# Mutational analysis of a minibinder designed against a bacterial polyketide cyclase

Sequence of the target, a bacterial polyketide cyclase or one domain of it: MTKKYIAQEFLKLAANGHSHEAFRLYIGENFKHHNAYFKGDANTLMIAMEESSRKNPNKTFKIHHALRDGDLVAVHSCVKQNSTDLGAAVVHIFRFEADKIVELWDLGQAIPKETINENGVF

Sequence of the starting 70-residue minibinder: SSKYFKDGKDLEGFSAEQRDALLDVAEELQEAKDAGTADEYIDKYFAFVREQFSPEQQKVFLKEAKKILQ

Predicted starting complex, target first:
């Protein structure tokens, strides 16, 4: 499987409430992440993602772009917690060792009700 | 990159998603070959292609993979 394929499958599984499976399949040893709101270990992040999906059972996740340079993959997506949520533009950056995810960064921008940008967020 | 599958008929009948996936595999195989690690991962790449593509489409990848691995 390619790194871009793995990164996208990881996100799809996690967004659909299958975070345990996503971590089991694709997360490597000595994984660390950089989300400022959680401890940096795999188990803490996995539990947080599982809880988010449980609290938001109608979450939708749409991937707009996936890019790779070497062992780094960036995935640009839209996440909505439910059908009335305006959503957030998010980017996940994955570092790979072979076919395993070993490091993760995430960034987001809430989508405002009104914007002066005639092109929208996507 | 456009440096793979340069025969104009090779990608005929592939969806845009399939073309992107096939280019992605070719690029990673080339990088693995350049790093001297192709033997470690080649079976995983071929298994992925076997799962995602028809037998005819698999032949297109195999033709390019032979060039990459020479």
């Amino acid at each position: 499987m390619t790194k871009k394929y793995i990164a996208q499958e990881f996100l799809k599984l996690a967004a659909n409430g299958h975070s345990h499976e996503a971590f089991r399949l694709y997360i490597g040893e000595n994984f660390k992440h950089h989300n400022a709101y959680f401890k940096g270990d795999a188990n803490t992040l996995m539990i947080a993602m599982e809880e988010s999906s449980r609290k938001n059972p109608n979450k939708t996740f749409k991937i707009h772009h996936a890019l790779r340079d070497g062992d780094l993959v960036a995935v640009h997506s839209c996440v909505k917690q439910n059908s009335t949520d305006l959503g957030a533009a998010v980017v996940h950056i994955f570092r790979f060792e072979a076919d395993k995810i070993v490091e993760l960064w995430d960034l987001g921008q809430a989508i405002p009700k009104e914007t002066i940008n005639e092109n929208g967020v996507f | 990159s456009s440096k793979y599958f340069k025969d104009g008929k090779d990608l005929e009948g592939f969806s845009a998603e399939q073309r992107d996936a096939l280019l992605d595999v070719a690029e990673e195989l080339q990088e693995a070959k350049d790093a001297g690690t192709a033997d470690e991962y080649i079976d995983k790449y071929f298994a992925f292609v076997r799962e995602q593509f028809s037998p005819e489409q698999q032949k297109v990848f195999l033709k390019e993979a032979k060039k990459i691995l020479q």

The site comprises the target's N-terminal residues, M1 to Y5, together with R68 on a strand and the loop residues G70, A98 and D99. Helix 1 of the binder presents the acidic D20, D24, E27, E28 and E31 to the basic K3, K4 and R68 of the target, while its V25 rests against target T2. From helix 2, Y41 meets target A98, K44 pairs with target D99, and F48 lies against target M1 and Y5.

All structures and binding changes described here are computed, not measured. Each variant is made from, and compared with, the running best, which is initially the starting design.

## 1. Q52E

What Q52E produces is weaker predicted binding to the target. The original glutamine, on binder helix 2, only grazes target Y5. Glutamate keeps its shape but adds a negative charge, and the variant cannot be placed reliably on the target. So marginal a contact does not explain the loss, and the starting design is retained.

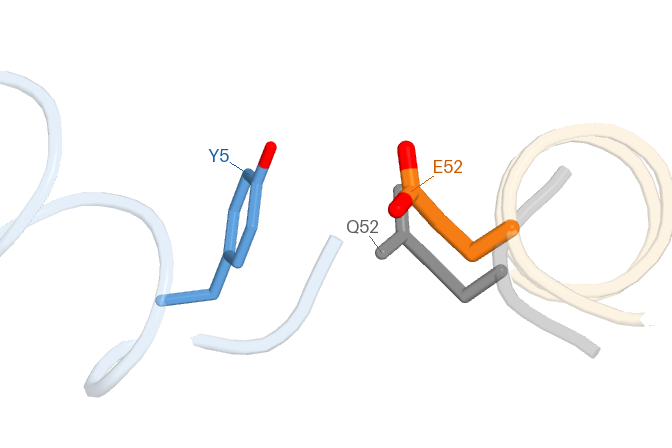
Binder mutation Q52E beside target Y5, with the old side chain in gray, the new one in orange and the target residue in blue. These views use one predicted model apiece and draw its polar contacts as dashes; only those that persist from model to model count as bonds in the text.

## 2. D24N

Predicted engagement of the target by the D24N variant wanes sharply. On binder helix 1, D24 hydrogen-bonds to target T2, lies against T2 and K4, and forms a salt bridge with target R68. Asparagine is nearly the same size but neutral, and no dependable bound arrangement emerges with it. This suggests that the carboxylate itself matters in these basic surroundings.

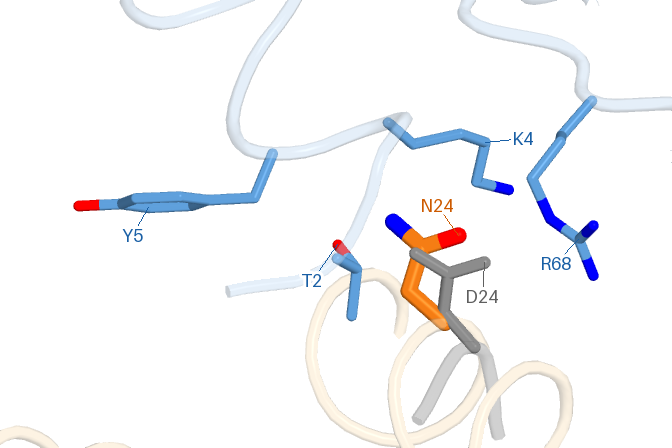
Binder mutation D24N with target T2, K4, Y5 and R68.

## 3. D24T and Y45F

The variant assessed here combines D24T with Y45F, and its computed binding is far weaker than that of the running best. Threonine removes the charge that faces target R68, while phenylalanine removes the hydroxyl from a helix 2 residue that only brushes target M1. The binder's placement becomes uncertain. Losing D24 could suffice, given variant 2, but the two effects are not separated.

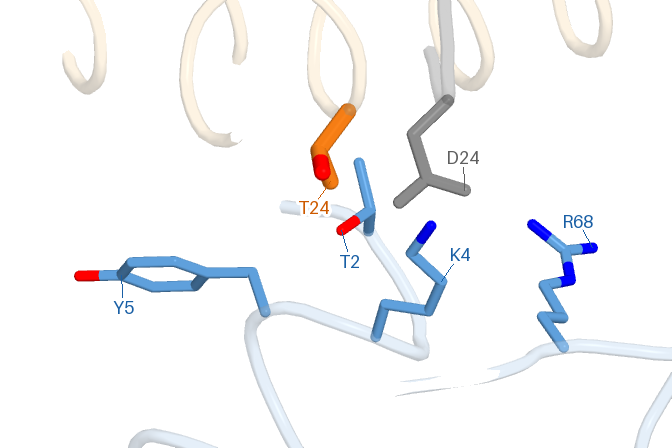
Binder mutation D24T with target T2, K4, Y5 and R68.

## 4. D24P and E28W

After D24P and E28W, the binder is expected to bind much more loosely. Its E28, a turn beyond D24, rests against target T2, bridges to target K3 and R68, and hydrogen-bonds to the K3 backbone. The variant loses both carboxylates and has no well-defined position on the target. Proline may also distort helix 1, and tryptophan may crowd the site.

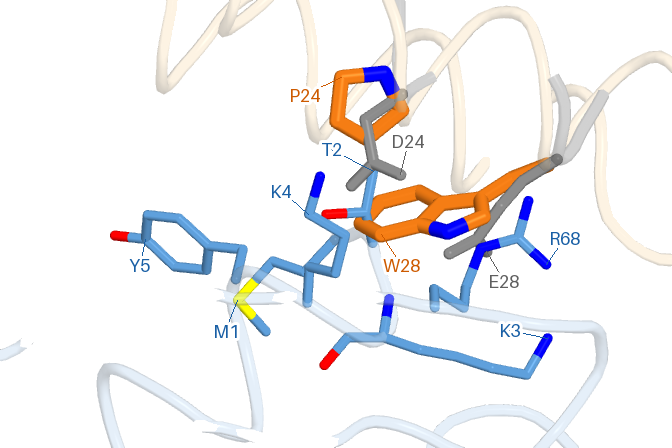
Binder mutations E28W and D24P, with the variant laid onto the earlier design's pose beside target M1 to Y5 and R68.

## 5. E27M

E27M leaves the modelled hold of the binder on the target about as it was. The helix 1 glutamate forms a salt bridge with target R68, whereas methionine hardly reaches that residue. This bridge appears dispensable, perhaps because binder D24, E28 and E31 also pair with the same arginine. The mutation is not carried forward.

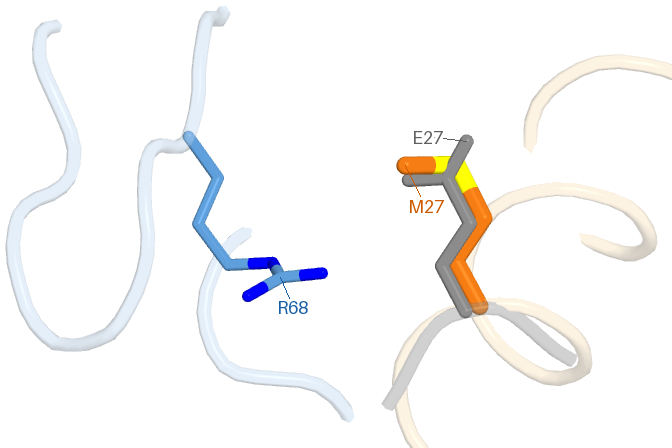
Binder mutation E27M beside target R68.

## 6. A38S and V60A

Together, A38S and V60A produce much tighter predicted binding, and this variant becomes the running best. Position 38 lies in a binder loop and position 60 in helix 3, and neither makes steady contact with the target before or after mutation. Elsewhere, binder Y41 gains packing against target D99.

The benefit is presumably indirect: a more polar loop residue or a smaller side chain on helix 3 might alter how helix 2 is presented. Neither mutation can be credited alone.

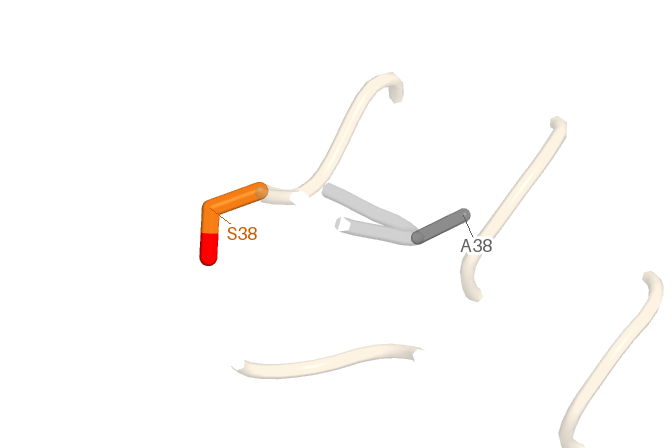
Binder mutation A38S, with the old binder laid onto the new pose and no target residue near enough to be drawn.

## 7. F48M

Computed engagement of the target by the F48M variant falls steeply. In the running best, this helix 2 phenylalanine lies against target M1, T2 and Y5. Methionine keeps the contacts with M1 and T2 but loses Y5. A flexible hydrophobic chain thus seems a poor substitute for a broad, rigid ring that can also reach the target's tyrosine.

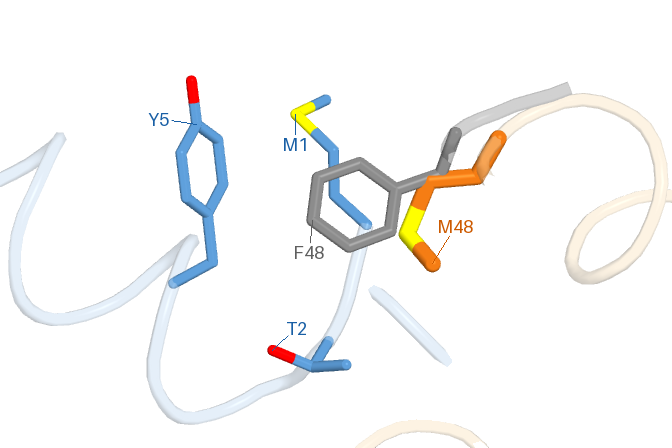
Binder mutation F48M with target M1, T2 and Y5.

## 8. Y45M and Q52Y

Here Y45M and Q52Y are assessed together, and predicted binding is far weaker than that of the running best. Both lie on binder helix 2. Methionine at 45 skims target M1 just as tyrosine does, while the new ring at 52 turns a glancing contact with target Y5 into packing. These contacts neither account for the decline nor identify the mutation responsible.

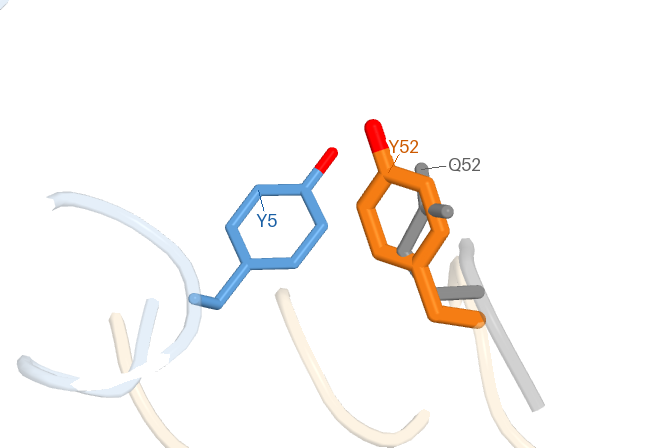
Binder mutation Q52Y beside target Y5.

## 9. D24F and E31Y

After D24F and E31Y, the binder is predicted to bind far more loosely. In the running best, binder D24 lies against target K4 and forms its salt bridge there, while binder E31 pairs with target R68. With aromatic rings replacing both helix 1 acids, no convincing complex is obtained. The result agrees with the other replacements of D24, although E31Y may contribute.

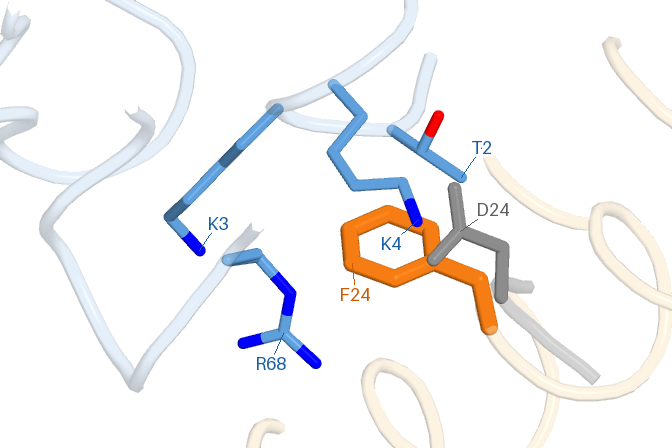
Binder mutation D24F, with the variant laid onto the earlier design's pose beside target T2, K3, K4 and R68.

## 10. Q52L

Q52L leaves the binder's predicted hold on the target looser than that of the running best. Leucine settles against target Y5, which glutamine scarcely touches. As in variant 8, closer packing from binder position 52 accompanies a poorer result. One reading is that this peripheral position suits a polar side chain better than a hydrophobic one.

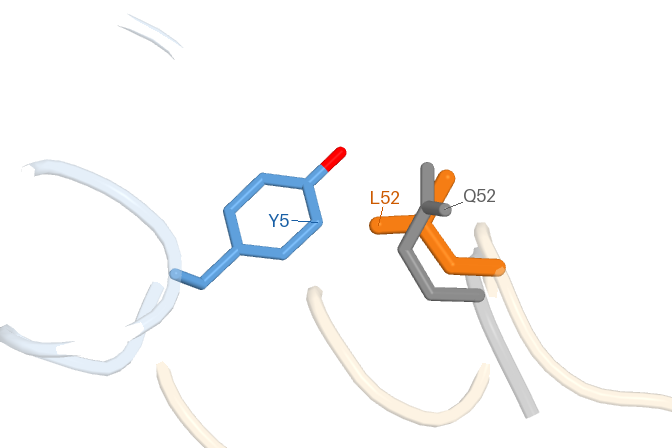
Binder mutation Q52L beside target Y5.

## 11. E28T

Modelled engagement of the target by the E28T variant drops greatly. Binder E28 links target K3 and R68 through salt bridges, accepts a hydrogen bond from the K3 backbone and lies against target T2. With threonine, the bound orientation is unresolved. A short, neutral, β-branched side chain probably cannot sustain that network, and it is also less suited to a helix.

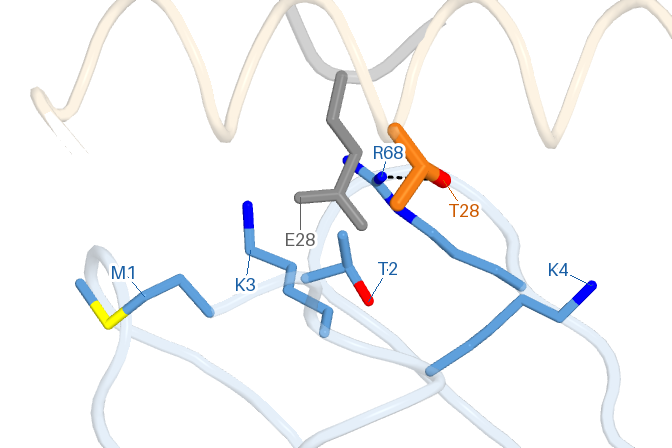
Binder mutation E28T with target M1 to K4 and R68.

## 12. D24N and E28D

It is the combination of D24N and E28D that is assessed here, and its expected binding is much weaker than that of the running best. Binder position 24 loses the charge that pairs with target K4. Position 28 stays acidic but has one methylene less with which to reach target K3 and R68. No reliable placement results. Because D24N alone is very damaging in variant 2, the cost of shortening E28 remains unknown.

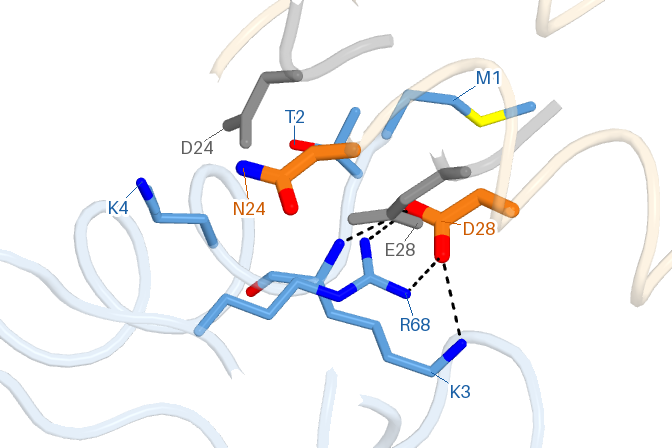
Binder mutations E28D and D24N with target M1 to K4 and R68.

## 13. K44V

After K44V, the binder is expected to bind far less tightly. The helix 2 lysine forms a salt bridge with target D99, whereas valine makes only a faint contact with target M1. The lost bridge need not be the cause, since valine also introduces a β-branch that may disturb the helix or its packing.

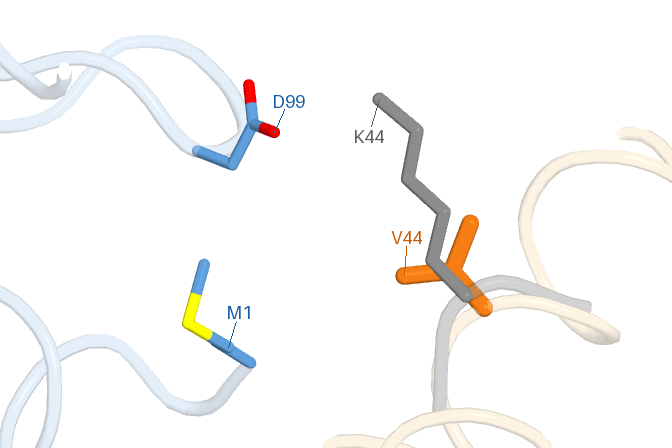
Binder mutation K44V with target M1 and D99.

## 14. E31Q

E31Q loosens the computed hold of the binder on the target. The salt bridge from this helix 1 position to target R68 becomes a hydrogen bond, and binder Q52 gains packing against target Y5. A neutral amide may be a poor compromise here, offering the arginine less attraction while remaining costly to withdraw from water.

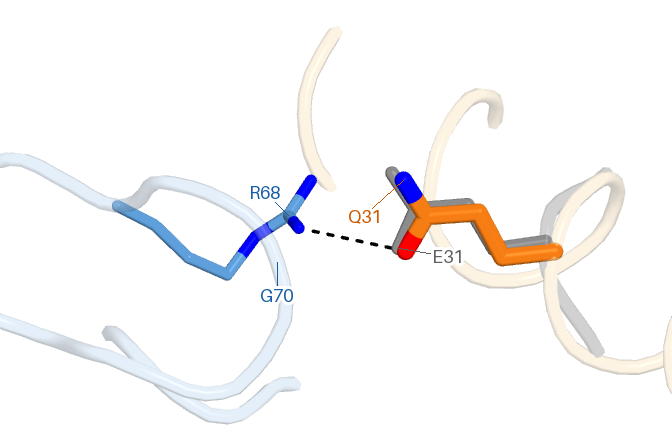
Binder mutation E31Q with target R68 and G70.

## 15. K44G

K44G leaves the predicted hold on the target roughly where the running best has it, and the mutation is not adopted. Like valine, glycine gives up the salt bridge to target D99 and only grazes target M1. The bridge therefore appears unnecessary, and the large loss in variant 13 more plausibly arises from valine itself, in a way the contacts do not reveal.

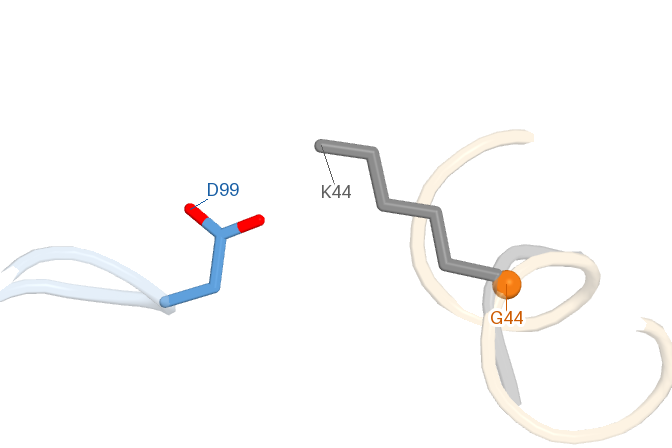
Binder mutation K44G beside target D99.

## 16. E31M

What E31M produces is essentially unaltered predicted binding. The binder exchanges its salt bridge with target R68 for packing against target G70, and this nonpolar contact may offset the lost charge pair. Binder Q52 again settles against target Y5, but it also does so with E31Q, so that contact is unlikely to explain the difference between them. The running best keeps E31.

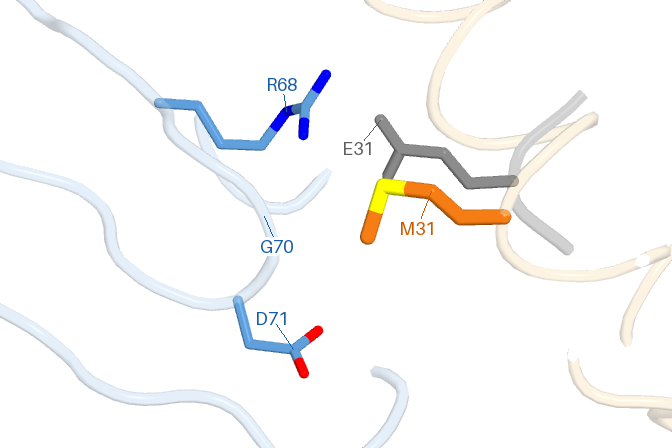
Binder mutation E31M with target R68, G70 and D71.

## 17. V25F

Predicted engagement of the target by the V25F variant weakens sharply. Valine on binder helix 1 rests against target T2, and phenylalanine reaches target M1 as well. On helix 2, however, Y41 loses its packing against target A98 and D99, and F48 loses target T2. The larger ring probably acts as a wedge, gaining a local contact while holding the neighbouring helix away from the target.

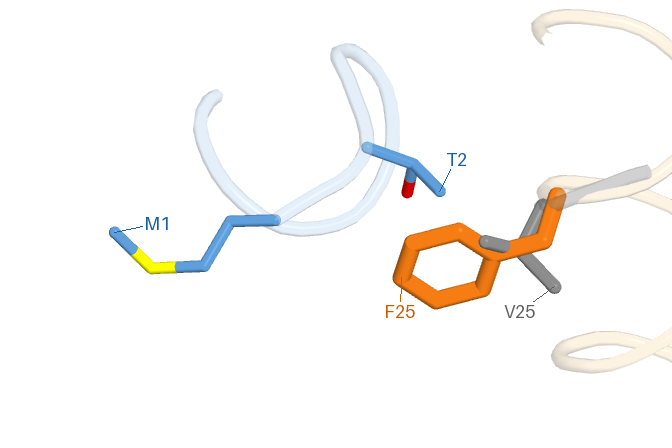
Binder mutation V25F with target M1 and T2.

## 18. Q52E

Q52E is assessed here on the background of A38S and V60A, and its predicted binding is stronger than that of the running best, which it replaces. Glutamate, like glutamine, only brushes target Y5, so the local contacts do not explain the gain. Added negative charge might complement the basic site from a distance, but any such benefit must depend on context, because the same mutation is unfavorable in the starting design.

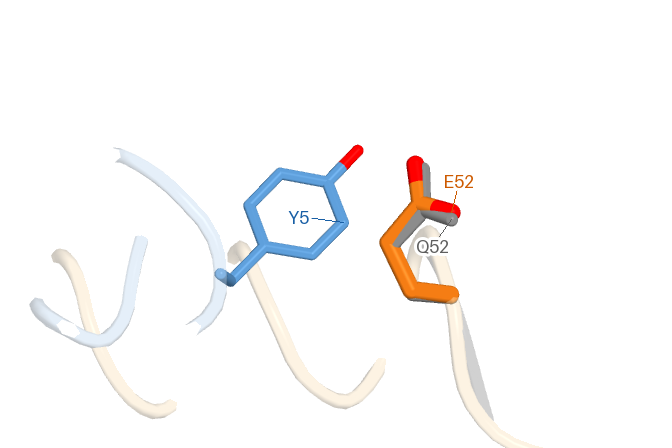
Binder mutation Q52E beside target Y5.

## The final design and the preferences of the target

The best design overall carries A38S, Q52E and V60A. It is predicted to bind far more strongly than the starting design, and its interface is modelled with confidence.

Final sequence: SSKYFKDGKDLEGFSAEQRDALLDVAEELQEAKDAGTSDEYIDKYFAFVREEFSPEQQKAFLKEAKKILQ

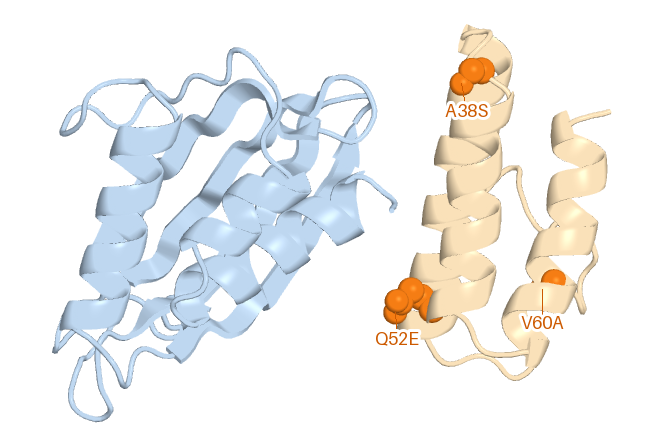
The whole final complex, with the target in pale blue, the binder in pale orange and the side chains that differ from the start as orange spheres.

The predictions favor an acidic helix laid against target K3, K4 and R68. Binder D24 and E28 form its core, combining salt bridges with hydrogen bonds to target T2 and the K3 backbone, and every variant that replaces either fares far worse. Binder D20 also pairs with target K4 but is untested. The other acids are more negotiable: methionine is tolerated at 27 or 31, although glutamine at 31 is disfavored. Position 25 is better served by compact valine than by a bulky ring.

On helix 2, the predictions favor an aromatic F48 spanning target M1, T2 and Y5. Binder Y41, which is never mutated, lies against target A98 and D99 and hydrogen-bonds to the D99 backbone in the final design. Position 44 accepts lysine or glycine but not valine. At 52, leucine is best avoided, and glutamate is favored only on the background carrying S38 and A60, a pair that gives a large predicted gain without steady contact with the target. Overall, the predictions favor keeping the central carboxylates and the aromatic packing, and avoiding extra hydrophobic bulk at 25 and 52 even when it adds contact.